Scientist: The target is a MerR family transcriptional regulator from a Chloroflexota bacterium: MAGGVGLAVKAVRAETRGDRATIRIGDLAKRTGLTVRTIRYYEELGLLESVKRLDGGVRVYTNDDMRRLRFIQRLKMLGLSLQEMLELEGLYRKERTNRAVLPKLIEMLDRHLAQIGDHLAELEGLRDQIKGERERIAVRLLQEGTATE

The starting design is an 83-residue minibinder: HKLDGPEGKAAVEFIIPYIEATLPIIKAFAENGNLENAKDLGEKMIQNADAVIAHLGGPARETAERLADEAMEETVRIIKANS

Where do they meet?

Colleague: Binder helices 2 and 3 cover a mostly helical site. On the target, R37, R40 and K76 offer positive charge, Y41, Y42, L45, L82 and L86 offer packing surface, and loop residues T35 and S81 offer hydrogen bonds. All structures and binding outcomes here are computed by a model, not measured.

Scientist: With the starting design as the baseline, what does D40→M do?

Colleague: It underperforms in silico. Binder D40 hydrogen-bonds to the backbone of target L82, which methionine is poorly equipped to do. That loss is a plausible cause, though the variant's placement is uncertain.

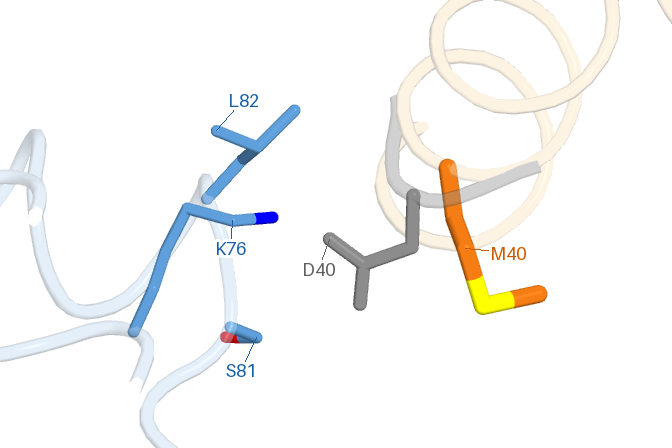
D40→M near target K76, S81 and L82, with the old side chain gray, the new one orange and target residues blue. Only one of the repeated predictions is pictured each time, with dashes for its possible hydrogen bonds; the text counts only contacts that most of the models share.

Scientist: And A38→M/D40→N/D50→V?

Colleague: A much poorer predicted binder, with no reliable pose. Binder D50 hydrogen-bonds to target T35 and forms a salt bridge with R37, and valine can do neither. But the binder also loses D40's charge and gains bulk where A38 grazes target Y41, so the blame is unclear.

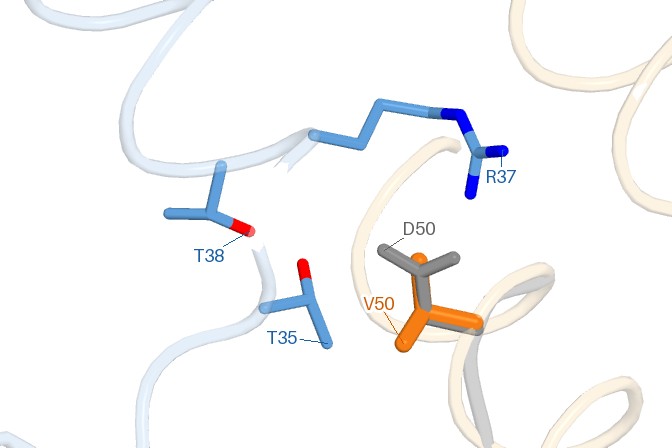
D50→V by target T35, R37 and T38, overlaid on the baseline pose.

Scientist: What about D50→Q alone?

Colleague: It underperforms badly in silico. Glutamine can hydrogen-bond, but it is longer and neutral. Its placement is unresolved, so I can only infer that target T35 and R37 suit a short acid.

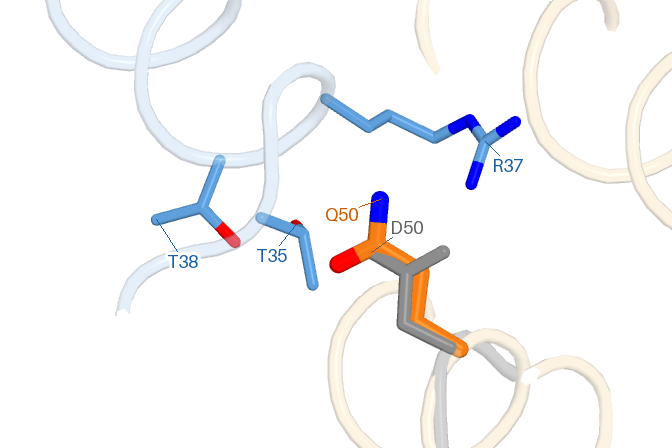
D50→Q overlaid on the baseline pose, beside target T35, R37 and T38.

Scientist: How does A38→S/D50→E/D69→N fare?

Colleague: Predicted binding falls sharply, and the docking is uncertain. Binder E50 keeps the charge but adds length, while N69 gives up the charge behind D69's salt bridges to target R37 and R40. Either could matter, as could the serine.

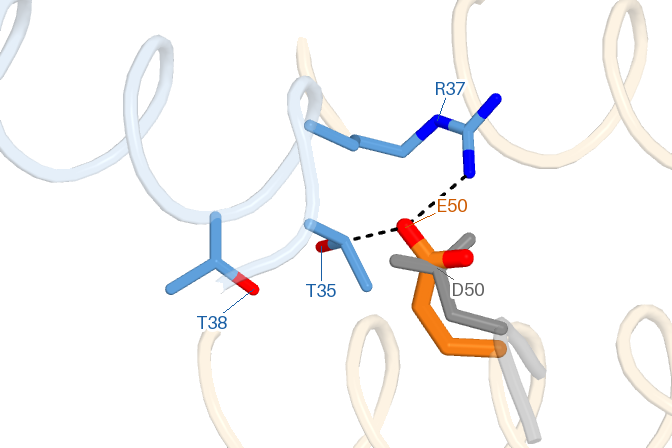
D50→E with target T35, R37 and T38.

Scientist: And I46→L/E65→Y/I79→E?

Colleague: That variant is a poorer predicted binder. In the baseline, binder I46 rests against target R37 and Y41, E65 pairs with R37, and I79 touches L45. Reshaped packing or the missing acid at 65 might be responsible, but there is no trustworthy pose to check.

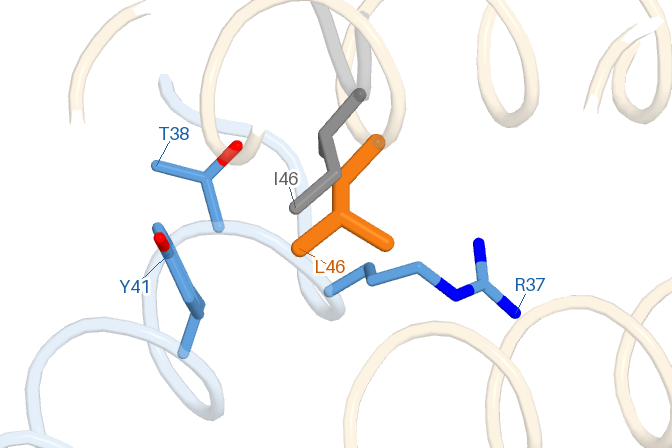
I46→L beside target R37, T38 and Y41.

Scientist: What happens with I46→K/D50→W/E65→L?

Colleague: It underperforms heavily in silico, without a dependable pose. Two acids that pair with target R37 disappear, and a lysine replaces the isoleucine lying against it. Together, they probably turn attraction into repulsion.

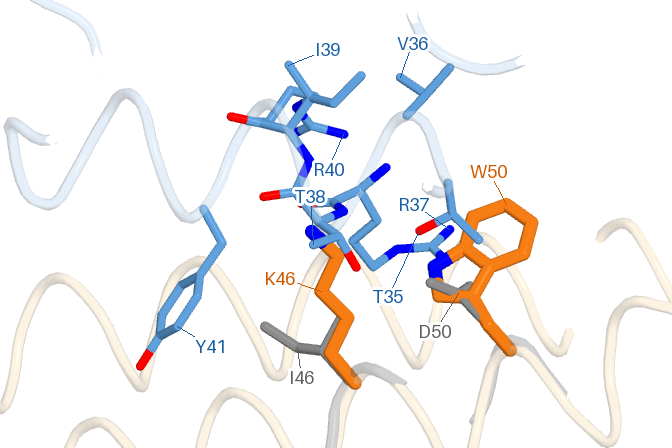
D50→W and I46→K on the baseline pose, with target residues T35 through Y41.

Scientist: And E43→R/A68→G/D69→R?

Colleague: Again a far poorer predicted binder, with doubtful placement. Binder E43 pairs with target K76 and hydrogen-bonds to Y42, while D69 bridges two arginines. Reversing both charges likely repels those basic residues. Glycine also removes binder A68's contact with target R37 and may loosen the helix.

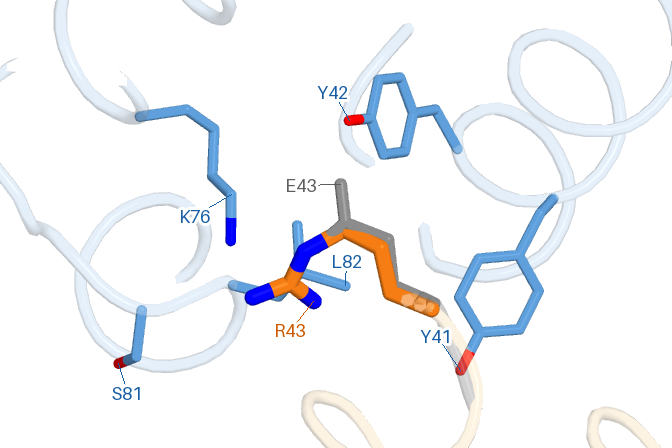
E43→R overlaid on the baseline pose, among target Y41, Y42, K76, S81 and L82.

Scientist: How about I53→E/D69→Y/T75→I?

Colleague: It underperforms by a wide margin in silico. Binder I53 only brushes target R37, T75 lies against Y41, and D69 has salt bridges that tyrosine cannot replace. I suspect the lost bridges, but three swaps and an unsettled pose leave that open.

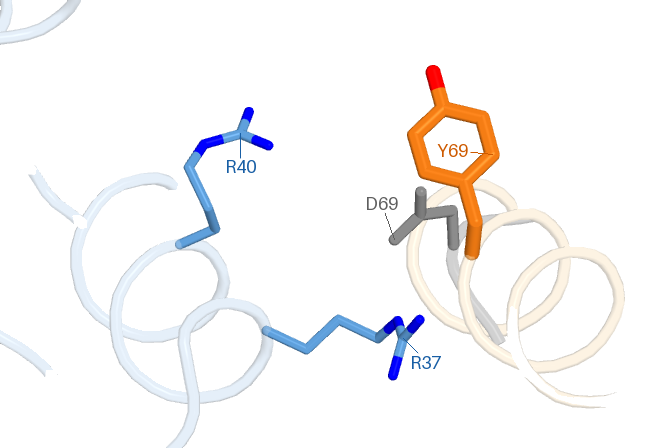
D69→Y near target R37 and R40.

Scientist: What does I79→S do?

Colleague: It outperforms strongly in silico and becomes the baseline. Binder I79 leans on target L45, whereas serine makes no persistent contact. The salt bridges from binder E73 to target R40 and from binder K80 to target E44 also go. These losses don't explain the gain, though a smaller side chain may let the helices seat differently.

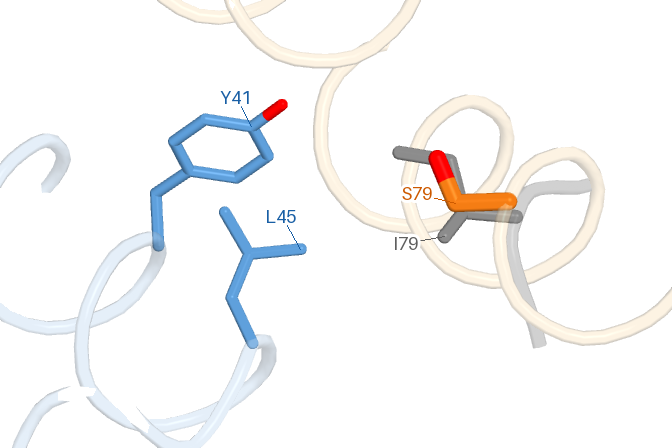
I79→S beside target Y41 and L45.

Scientist: With S79 in place, what about T75→E?

Colleague: A poorer predicted binder. Glutamate keeps threonine's packing on target Y41 and adds a hydrogen bond to it. However, binder D40 loses its contacts with target S81 and L82, and binder E43 stops packing against Y41. The local gain seems to cost more elsewhere.

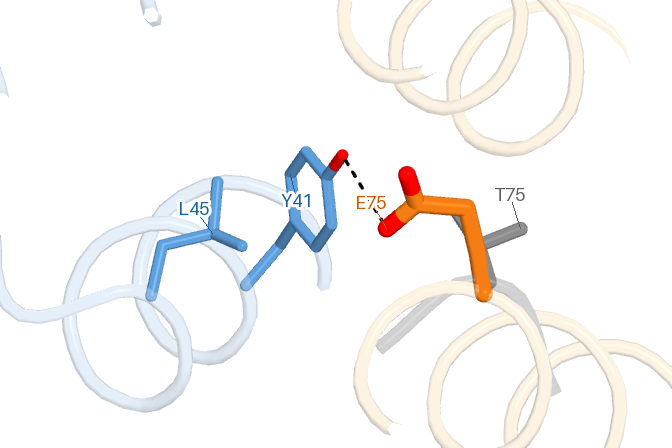
T75→E with target Y41 and L45.

Scientist: And K39→D/Q47→D/D50→Y?

Colleague: It underperforms severely in silico, and its position is unclear. Binder K39 stretches across target L45, L82 and L86, a greasy surface ill suited to short, charged aspartate. Binder Q47 only skims target T38 and Y42, but D50's salt bridge is also sacrificed, so no single swap can be blamed.

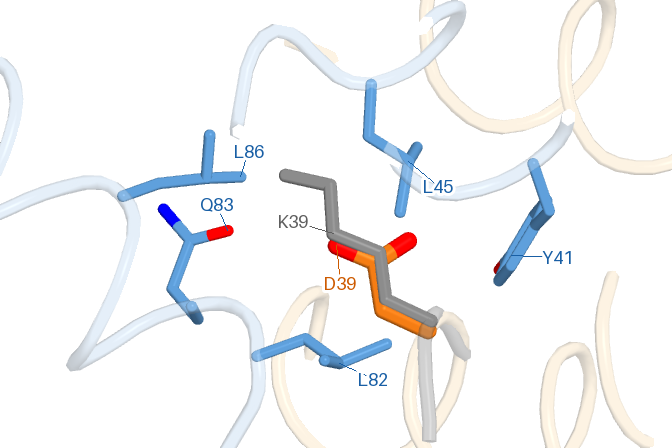
K39→D on the baseline pose, with target Y41, L45, L82, Q83 and L86.

Scientist: What about E36→N?

Colleague: It is a much poorer predicted binder. Asparagine keeps the hydrogen bond to target S81 and the packing on S81 and Q83, and it removes a like charge near target E84. The contacts don't account for the drop.

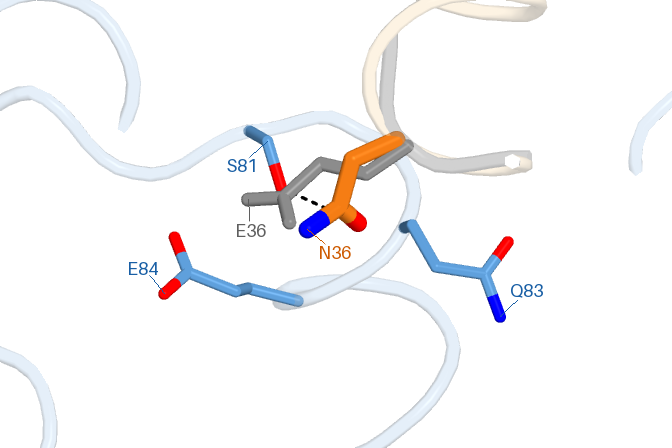
E36→N beside target S81, Q83 and E84.

Scientist: How does D40→E/E65→A/D69→S do?

Colleague: Far poorer predicted binding, with no settled pose. Binder position 40, by target S81 and L82, stays acidic, but 65 and 69 lose the charges that pair with target R37 and R40. That pair of losses seems the likelier cause.

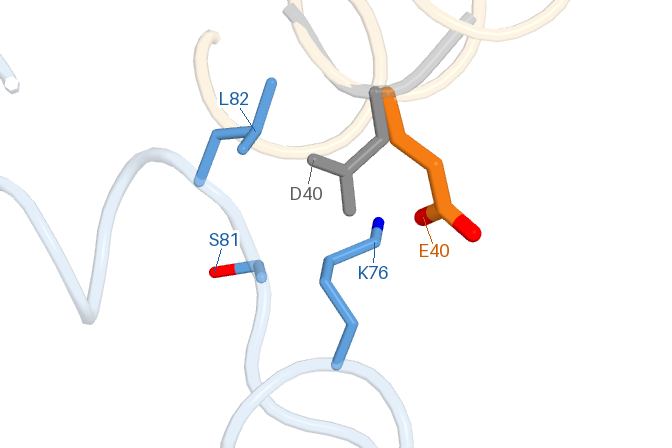
D40→E overlaid on the baseline pose, near target K76, S81 and L82.

Scientist: And L35→W/E43→I/D69→G?

Colleague: This variant greatly underperforms in silico. Binder L35 has only a glancing contact with target Q83. Isoleucine could still pack at 43, but cannot bond to target Y42 or K76, and G69 cannot bridge the arginines. With the pose in doubt, those explanations are tentative.

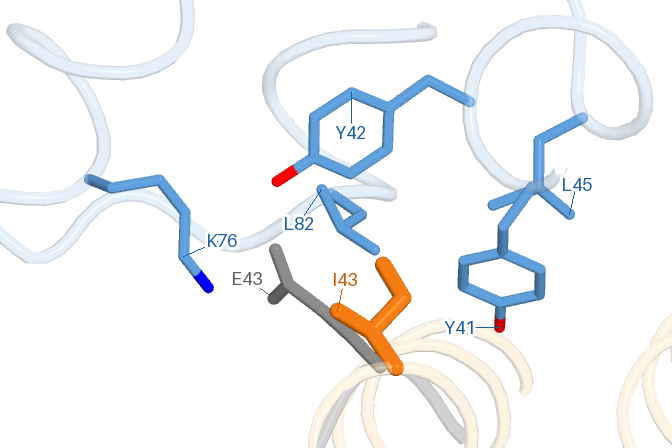
E43→I on the baseline pose, among target Y41, Y42, L45, K76 and L82.

Scientist: What does E36→P do?

Colleague: It makes a far poorer predicted binder that can't be placed reliably. Proline cannot supply glutamate's hydrogen bond to target S81 and may distort helix 2. Since asparagine keeps that bond and also does badly, glutamate's length or charge may matter too.

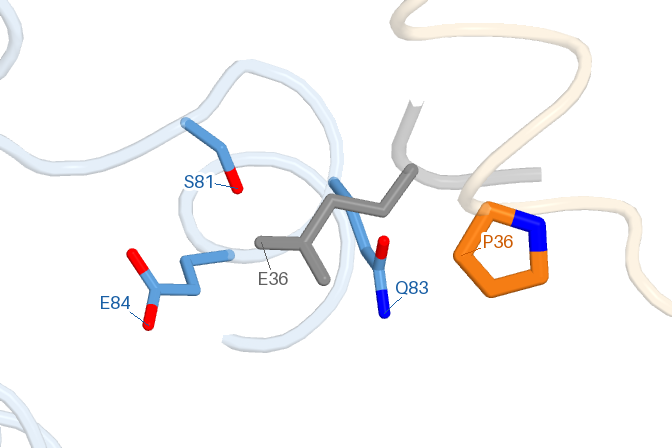
E36→P with target S81, Q83 and E84.

Scientist: And D40→H/E73→Q/V76→T?

Colleague: It underperforms markedly in silico, with uncertain docking. Histidine may not reproduce binder D40's bond to the target L82 backbone, and threonine adds polarity where binder V76 meets target Y41 and E44. Binder E73 now hardly reaches target R40, so its swap may matter less.

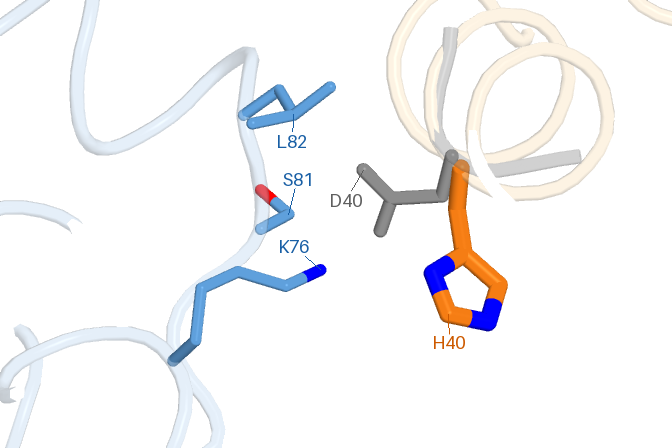
D40→H overlaid on the baseline pose, by target K76, S81 and L82.

Scientist: What about K39→M/D40→E/E65→D?

Colleague: It is a better predicted binder, and all three swaps carry forward. Binder M39 trades lysine's hydrogen bond to target Q83 for packing, and covers the same three leucines without a charge. Binder E40 keeps aspartate's contacts and also forms a salt bridge with target K76, while D65 still holds target R37. Binder E36 and K80 gain backbone hydrogen bonds with target Q83 and E44, respectively. No swap is isolated, so the credit goes to the set.

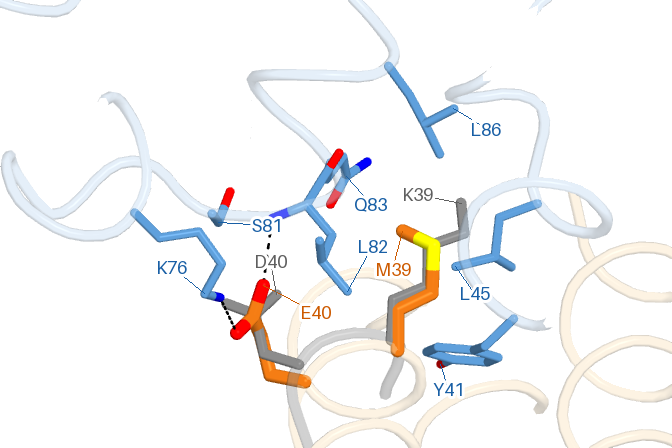
K39→M and D40→E with target Y41, L45, K76, S81, L82, Q83 and L86.

Scientist: Which design is best overall?

Colleague: The one carrying K39→M/D40→E/E65→D/I79→S, which far outperforms the start in silico and has a confidently predicted interface: HKLDGPEGKAAVEFIIPYIEATLPIIKAFAENGNLENAMELGEKMIQNADAVIAHLGGPARETADRLADEAMEETVRISKANS

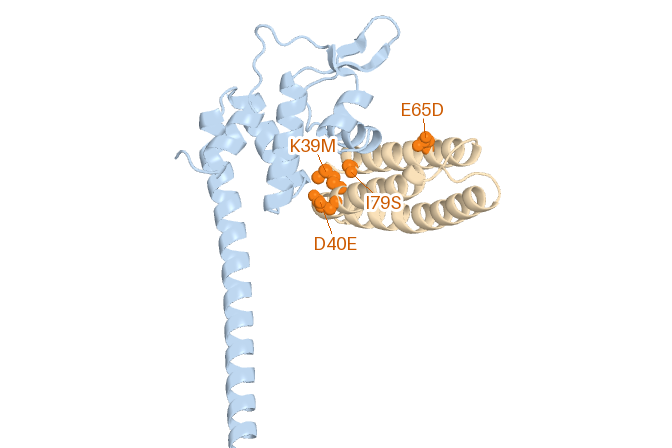
The final complex, target pale blue and binder pale orange, with side chains that differ from the start as orange spheres.

Scientist: So what does this target want from a binder?

Colleague: The predictions favor acids facing its basic residues: binder D50, D65 and D69 around target R37 and R40, and binder E40 and E43 by target K76. Single swaps support D50, E36 and an acid at 40, while the case for 43, 65 and 69 rests on combined changes.

For packing, they favor binder M39 over the target's leucines, with I46, M72, T75 and V76 around target Y41, and a small serine over isoleucine at binder 79. They disfavor neutralizing or reversing the key acids, asparagine or proline at 36, and glutamate at 75, where an extra hydrogen bond comes with lost contacts elsewhere.